The starting design is a 115-residue nanobody that rests all three CDR loops against a tail assembly chaperone from a prokaryotic dsDNA virus.

Target: MANKKRGFIDLQIGGKKRTLHFSMNFWSEFTEQMNIPLQDIGLAFEKGISLKGIRALIYSALLANDQEQGNVIDYTLFSVGTWLDNLDSEKINDIVQTMLESKILGISMSENVKPGKAKPSKAK

Starting binder: QVQLQESGGGLVQAGGSLRLSCAVSGITFSRYTMYWYRQAPGKQRELVAIIFRDGSTSYADSAKGRFTISRDNTKNTVYLQMDNLKPEDTAVYYCNAENAFGDYWGQGTQVTVSS

Predicted structure:
């Protein structure tokens, strides 16, 4: 069974068990892949994320874990794209929920913004 | 279709209590983290409480010690117990969920706390 720590999820994908980690390394890579600043990343989710976005999400979380552990990177963004056929909507949801939970824990509740949503602006 | 329906709002005197409910359909409820937000007139919508898939919780500073979020996965319902209510708690309260395909909100339920 997958690691029970928040921000981690294990998948059988690309021919083996792989771990996704939604660390700040993930958010750095994902925002670059999406070409969206961290403060605006909620726009990627507001109307639903594209398949390219789902691919970037999974790739960035795999990369974050593997680089943190010093593992060999044996995939590309596009090879992750080919693996999407093996993920059903429930698994994609589990991945996204794990991501959302990690952002909230990693960002102060004093901002009152969940991951992927616009930061509350100053009231006038 | 994903539907969130809040209920349980109303008028209450300061120091009183209310219990909000949010009935959820169109998702596998137990696989979702659920949120309560509120919005007072002329203010930005603000997060109030979170209940994670594992049942653990987190609260905004304004809610700590007075509000309790809970869930019943057999009824697909999330709750917000609000105790020791203050006039500052007057707002429309919304439940919320999010996935890869959308950001889902209920219509809101009005809570009005009189002094």
């Amino acid at each position: 069974m997958a690691n029970k720590k928040r921000g981690f999820i294990d998948l059988q994908i690309g021919g083996k068990k792989r771990t996704l980690h939604f660390s700040m390394n993930f958010w750095s890579e994902f925002t670059e892949q999406m070409n969206i600043p961290l403060q605006d990343i909620g726009l990627a989710f507001e109307k639903g994320i594209s398949l390219k976005g789902i691919r970037a999400l999974i790739y960035s979380a795999l990369l974050a874990n593997d680089q943190e552990q010093g593992n060999v990177i044996d995939y590309t963004l596009f090879s992750v794209g080919t693996w999407l056929d093996n993920l059903d909507s429930e698994k994609i949801n589990d991945i996204v929920q794990t991501m959302l939970e990690s952002k909230i824990l990693g960002i102060s509740m004093s901002e009152n913004v969940k991951p992927g949503k616009a930061k509350p602006s100053k009231a006038k | 279709q994903v539907q969130l329906q809040e209920s349980g709002g109303g008028l209450v005197q300061a120091g009183g209590s209310l219990r909000l409910s949010c009935a959820v359909s169109g998702i596998t409820f137990s696989r979702y983290t659920m949120y309560w937000y509120r919005q007072a007139p002329g203010k930005q919508r603000e997060l109030v409480a979170i209940i994670f898939r594992d049942g653990s919780t987190s609260y905004a500073d304004s809610a700590k010690g007075r509000f309790t979020i809970s869930r019943d996965n057999t009824k697909n319902t999330v709750y917000l117990q609000m105790d020791n209510l203050k006039p500052e708690d007057t707002a429309v309260y919304y439940c919320n969920a999010e996935n890869a395909f959308g950001d889902y909100w209920g219509q809101g339920t009005q809570v009005t706390v009189s002094s």

Numbering runs sequentially along each chain, without an antibody scheme. Structures and binding changes alike are computed by a prediction model rather than measured.

Much of the site is a target helix carrying E90, N93, D94, Q97, T98, L100 and E101. Binder residues R31, Y32 and T33 of CDR1 lie along it, joined by R53 of CDR2 and E98 of CDR3. On one flank, binder F52, D54 and S56 gather around target R6. On the other, binder A100 pairs its backbone with that of target I49. Each variant is built on the best design so far, called the template, and compared with it.

Binding-wise, the T33→H variant is predicted to be impaired. In CDR1, threonine hydrogen-bonds to target E101 and, through its backbone, to target Q97. Histidine instead meets target E29 and Y59, with the binder in a different pose. In this template, the new arrangement seems a poor exchange for the hold on the helix, and the mutation is dropped.

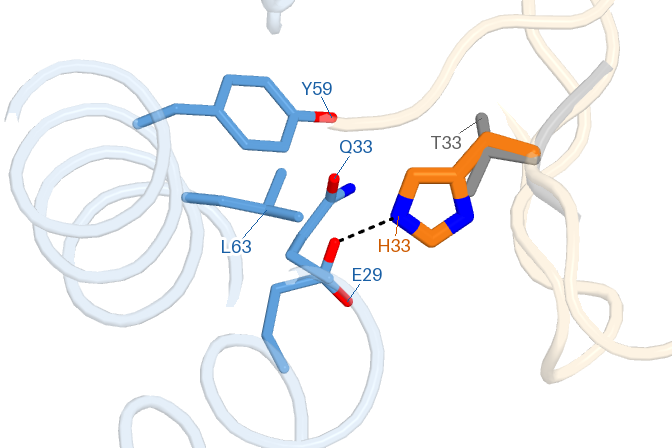
T33→H with the old binder laid onto the new pose, showing the old side chain in gray, the new in orange, and target E29, Q33, Y59 and L63 in blue. The close-ups each come from a single predicted structure, whose polar contacts are dashed; the text follows the consensus of the predictions, so the two can differ.

What N96→D and N99→G do to predicted binding is weaken it. In CDR3, position 96 loses its hydrogen bond to target K114 despite gaining a complementary charge, and glycine keeps little of N99's light contact. The pose shifts, breaking the hydrogen bonds from binder Y32 and T33 to target N93 and E101. Either mutation could be responsible, and neither is kept.

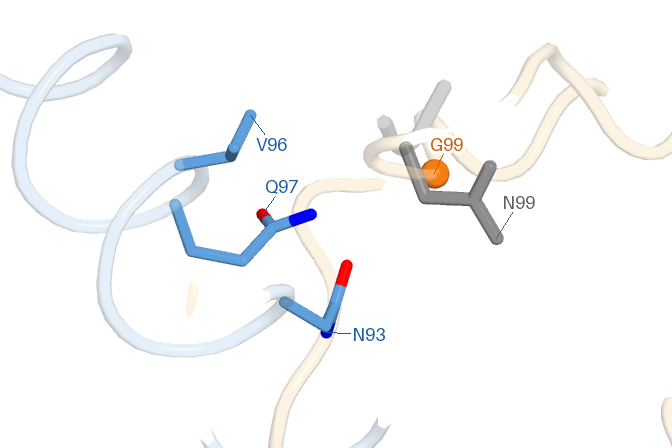
N99→G beside target N93, V96 and Q97.

Let's talk about T28→R with Y32→N, both in CDR1. The pair leaves predicted binding about the same. Arginine turns a glancing contact with target E90 into a salt bridge. Asparagine hydrogen-bonds to target Q97 but gives up tyrosine's packing and its bond to target N93. Gains and losses may cancel, and the template stays.

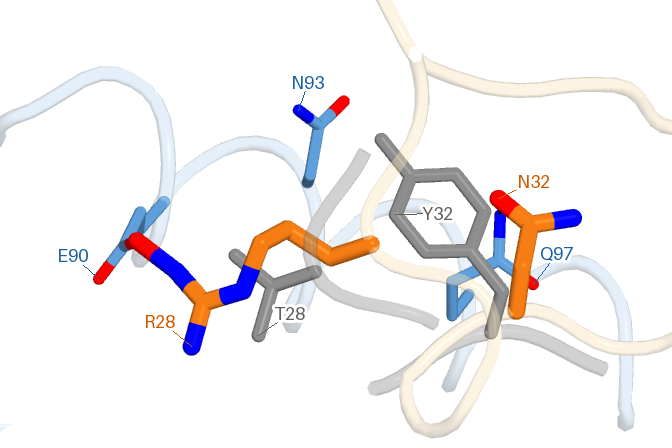
T28→R and Y32→N beside target E90, N93 and Q97.

If G102→S is introduced, the predicted verdict for binding is impairment. This CDR3 glycine grazes target F45, E46 and G48, whereas serine finds no steady partner. Neighboring binder residues actually gain packing, so the contacts do not readily explain the loss. Perhaps the loop needs glycine's backbone freedom. G102 stays.

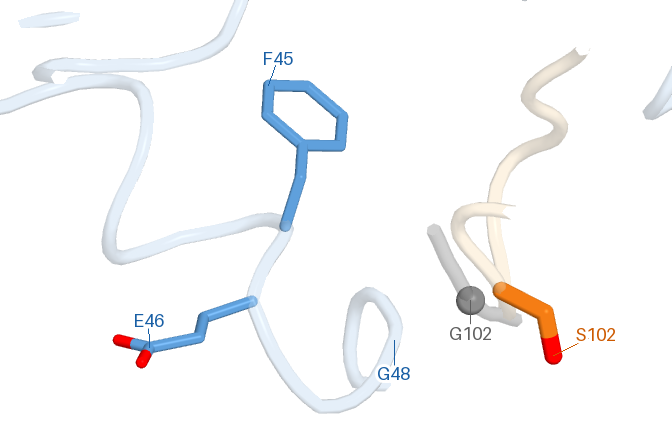
G102→S beside target F45, E46 and G48.

For the R53→K variant, modelled binding is severely impaired. The CDR2 arginine forms salt bridges with target D94 and E101, lies against target Q97 and hydrogen-bonds to target T98. With lysine, the binder cannot be placed reliably. The charge is the same, but a single amino group probably cannot replace arginine's broad, flat guanidinium group. The template keeps R53.

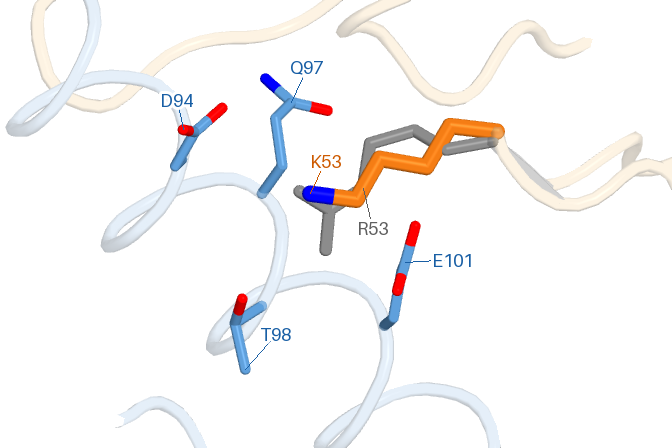
R53→K laid onto the earlier pose, with target D94, Q97, T98 and E101.

What E98→D does to computed binding is weaken it greatly. This CDR3 glutamate lies against target L100, forms a salt bridge with target K114 and bonds through its backbone to target Q97. The aspartate variant has no dependable pose and is discarded. Being one methylene shorter, aspartate may offer the leucine less nonpolar surface while bringing charge closer to it.

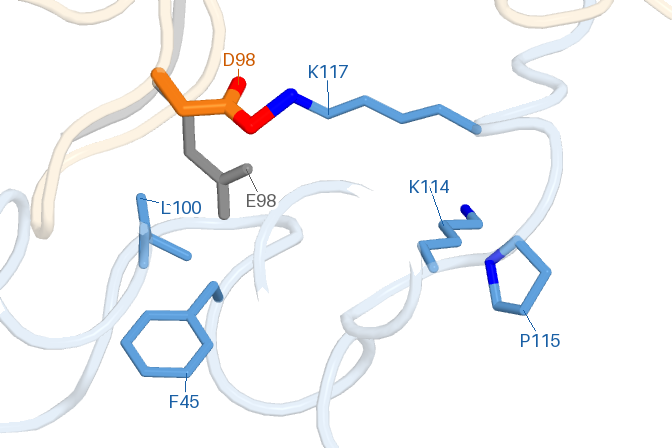
E98→D beside target F45, L100 and K114.

Consider Y35→N with S58→R. Together they badly hurt predicted binding. In the template, Y35 of CDR1 rests against target I104 and K114, while S58 of CDR2 only brushes target M109. The variant's placement is uncertain, so we cannot tell whether the lost ring or the added bulky cation matters more. Both mutations are dropped.

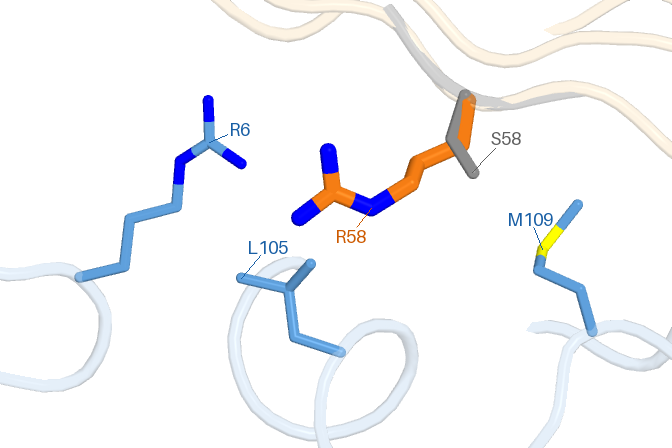
S58→R laid onto the earlier pose, with target R6, L105 and M109.

If E98→I is introduced, the predicted verdict for binding is improvement. Isoleucine keeps the backbone bond to target Q97 and the contact with target L100, but cannot form the salt bridge to target K114. The pose shifts, and binder Y35 and I50 lose some packing. A gain despite these losses suggests that a nonpolar side chain suits the spot beside the leucine better than an acid does. This variant becomes the template.

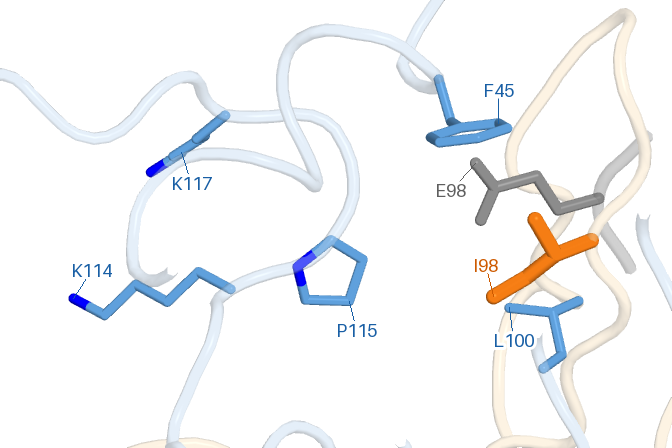
E98→I beside target F45, L100 and K114.

Binding-wise, the variant with F52→L and R53→L is predicted to be greatly impaired. Position 52 still touches target E101 but lets go of target R6. Position 53 retains only its packing against target Q97, losing the polar links to target T98 and E101. The pose shifts, and binder Y32 loses its grip on the helix. Leucine plausibly suits this acidic patch poorly, though the two effects are not separated. Neither mutation is kept.

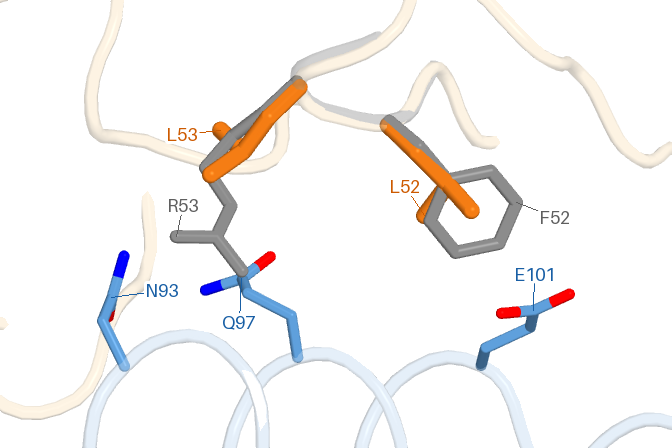
F52→L and R53→L with the old binder laid onto the new pose, beside target N93, Q97 and E101.

The effect of D54→G and I98→E on modelled binding is to weaken it sharply. Glycine removes the CDR2 salt bridge to target R6. The returning glutamate restores its bridge to target K114, and other binder contacts with target K114 and K117 reappear without making up the difference. Undoing the isoleucine probably explains part of the loss, and removing D54 may add to it. The template is unchanged.

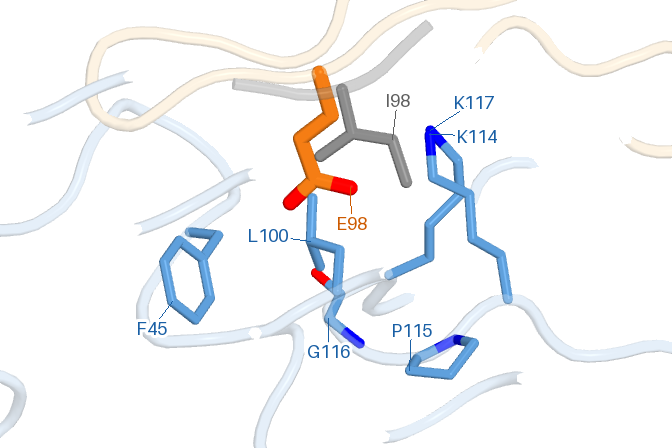
I98→E beside target F45, L100, K114 and K117.

Let's talk about R53→K again, now alongside I98. It hurts predicted binding. This time lysine has a defined position and keeps the salt bridge to target E101, but it loses arginine's packing against target Q97 and hydrogen bond to target T98. Positive charge appears to be only part of the job, and arginine stays.

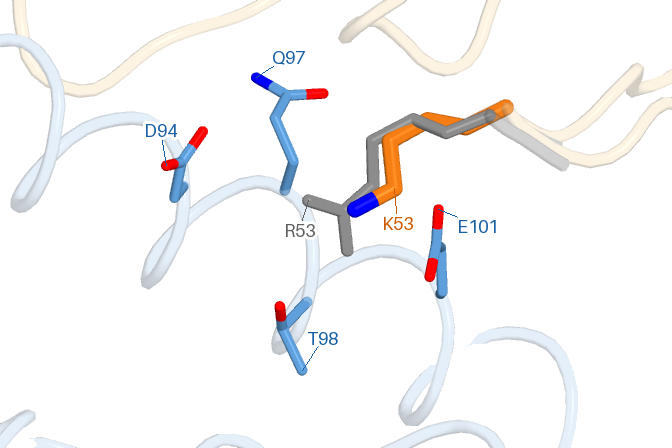
R53→K beside target D94, Q97, T98 and E101.

If Y35→L and G102→N are introduced, the computed verdict for binding is severe impairment. In this template, Y35 only skims target L100, and G102 lightly meets target F45, E46 and G48. The variant yields no trustworthy pose and is set aside. Such faint contacts explain little, although the result fits the idea that CDR3 needs its glycine.

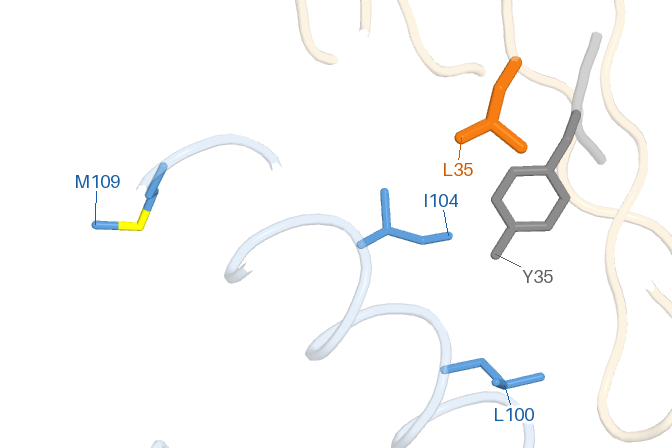
Y35→L beside target L100, I104 and M109.

In predicted binding, the F52→Y variant is essentially unchanged. The CDR2 ring still lies against target E101, and it gains a hydrogen bond to target S108 while leaving target R6. As the pose shifts, other binder residues trade contact with target M109 for target S110, E111 and K114. The exchange looks even, and the template keeps phenylalanine.

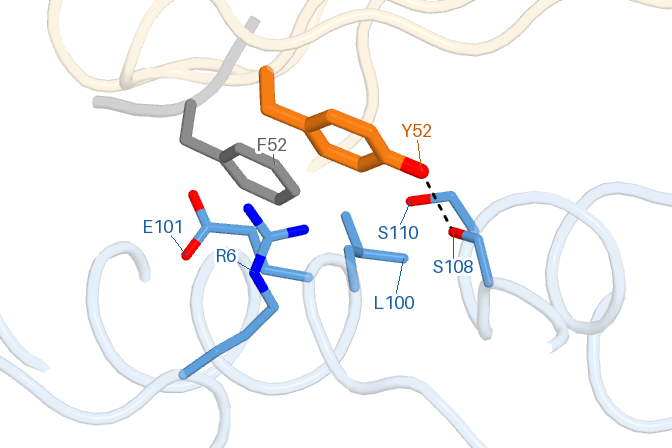
F52→Y beside target R6, E101 and S108.

What T33→H and D103→S do to predicted binding is strengthen it. Histidine gives up threonine's hydrogen bond to target E101, but packs against target Q97 and E101 and adds a bond to that glutamine's backbone. In CDR3, serine keeps aspartate's contact with target E46 and adds backbone-to-backbone bonds with target F45 and E46. Histidine alone fared worse in the starting design, so its effect may depend on context, or serine may supply the gain. Both enter the template.

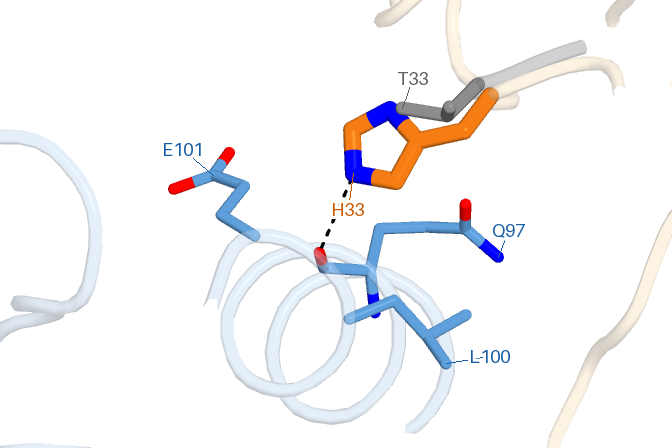
T33→H beside target Q97, L100 and E101.

Take R31→N, in CDR1. It makes little difference to modelled binding. Arginine's salt bridge to target D94 disappears, the pose shifts, and asparagine merely grazes target E90, N93 and Q97. Salt bridges exposed to water often contribute little, which may be the case here. The template retains R31.

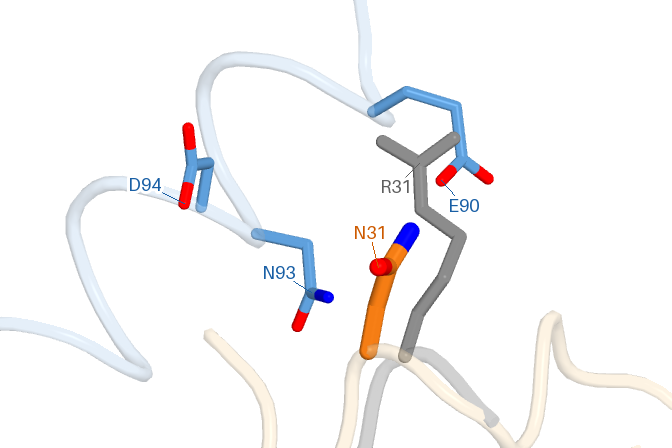
R31→N beside target E90, N93 and D94.

With N99→F and A100→L introduced into CDR3, the predicted verdict for binding is severe impairment. Phenylalanine, like asparagine, makes only faint contact. Leucine keeps the backbone pairing with target I49 and adds packing against target I49, I54 and I92. However, the pose shifts, separating binder R31 from target D94 and binder L47 from target M109. The extra bulk may push the rest of the interface out of place. Neither mutation is kept.

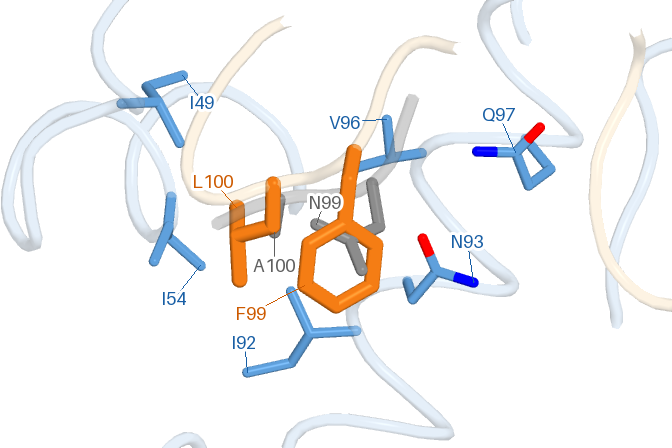
N99→F and A100→L beside target I49, I54, I92 and N93.

Binding-wise, the S56→L variant is predicted to be about unchanged. The CDR2 serine hydrogen-bonds to target R6, and leucine packs against that same residue. Arginine offers both a polar tip and a hydrocarbon stem, so either kind of contact may serve. Serine remains in the template.

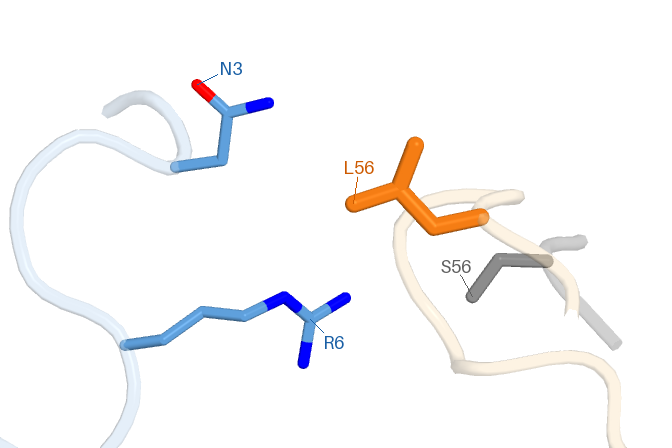
S56→L beside target N3 and R6.

The effect of H33→I and I50→D on computed binding is to strengthen it. Isoleucine keeps position 33's backbone bond to target Q97, drops histidine's other contacts with that glutamine, and lies against target L100 and E101. In CDR2, I50 has no steady partner in the template, whereas aspartate forms a salt bridge with target K103. The pose shifts, bringing binder F52 against that lysine and binder Y37 against target S110. Nonpolar packing and charge pairing may both help, and the pair is carried forward.

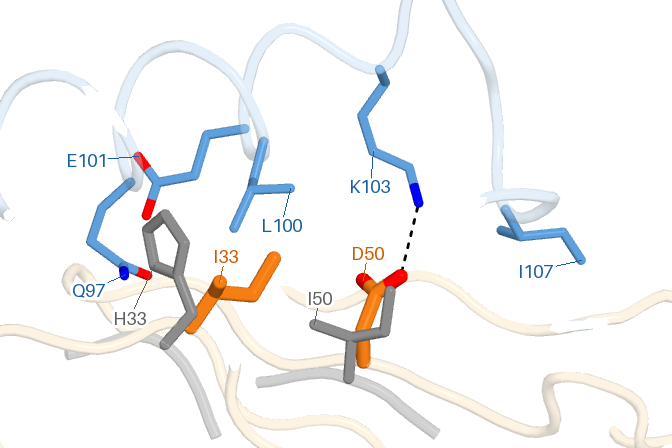
H33→I and I50→D beside target Q97, L100, E101 and K103.

Let's talk about R53→W with F101→R. The pair badly hurts predicted binding. Tryptophan cannot reproduce arginine's salt bridge to target E101, and in CDR3 a charged side chain replaces the ring resting on target S89. No reliable pose emerges. The loss agrees with the other replacements of R53, though position 101 may share the blame. The template stands.

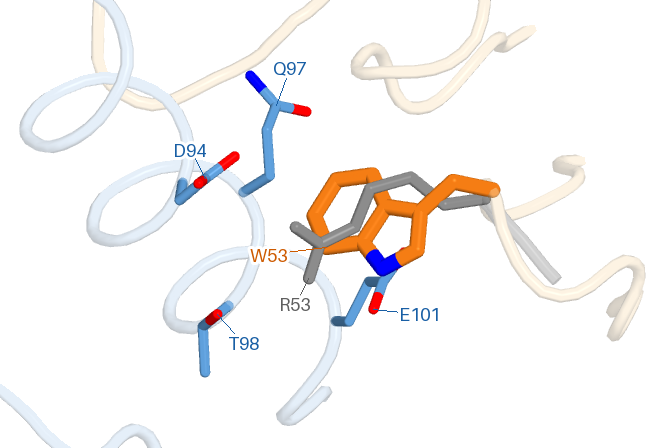
R53→W laid onto the earlier pose, with target D94, Q97, T98 and E101.

The best design overall carries T33→I, I50→D, E98→I and D103→S. It is predicted to bind far better than the starting design, and its interface is modelled with confidence.

Final binder: QVQLQESGGGLVQAGGSLRLSCAVSGITFSRYIMYWYRQAPGKQRELVADIFRDGSTSYADSAKGRFTISRDNTKNTVYLQMDNLKPEDTAVYYCNAINAFGSYWGQGTQVTVSS

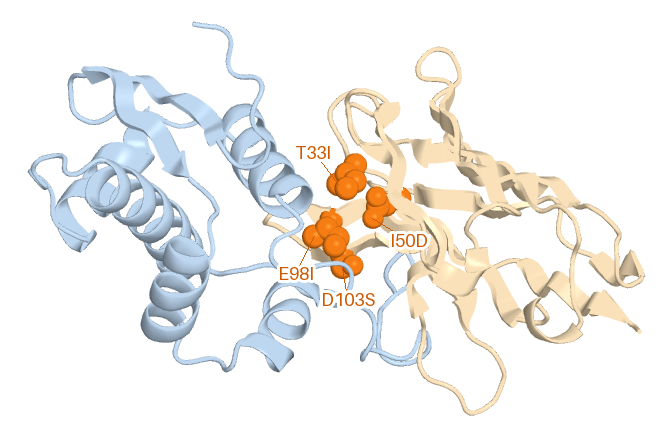
The final complex, with the target in pale blue, the binder in pale orange and side chains that differ from the start as orange spheres.

Against this target, the predictions favor a binder anchored on the helix around target Q97, L100 and E101. The clearest preference is for arginine at binder position 53, which combines charge pairing, hydrogen bonding and packing. Beside target L100, they favor isoleucine over an acid at binder position 98. Nonpolar I33, acidic D50 facing target K103, and small S103 backbone-paired with target F45 and E46 also belong to the best binder, though each arrived with a second mutation.

Around this core, the favored binder keeps an aromatic ring at 52, aspartate at 54 facing target R6, and a compact CDR3 with A100 and G102. Binder positions 31 and 56 appear more forgiving. The predictions argue against replacing R53, even with lysine, against aspartate at 98, against substituting G102, and against enlarging 99 and 100 together. Both variants lacking binder Y35 also fare badly, though neither isolates it. Added contacts alone do not ensure better predicted binding, so weigh each against what the rest of the interface gives up.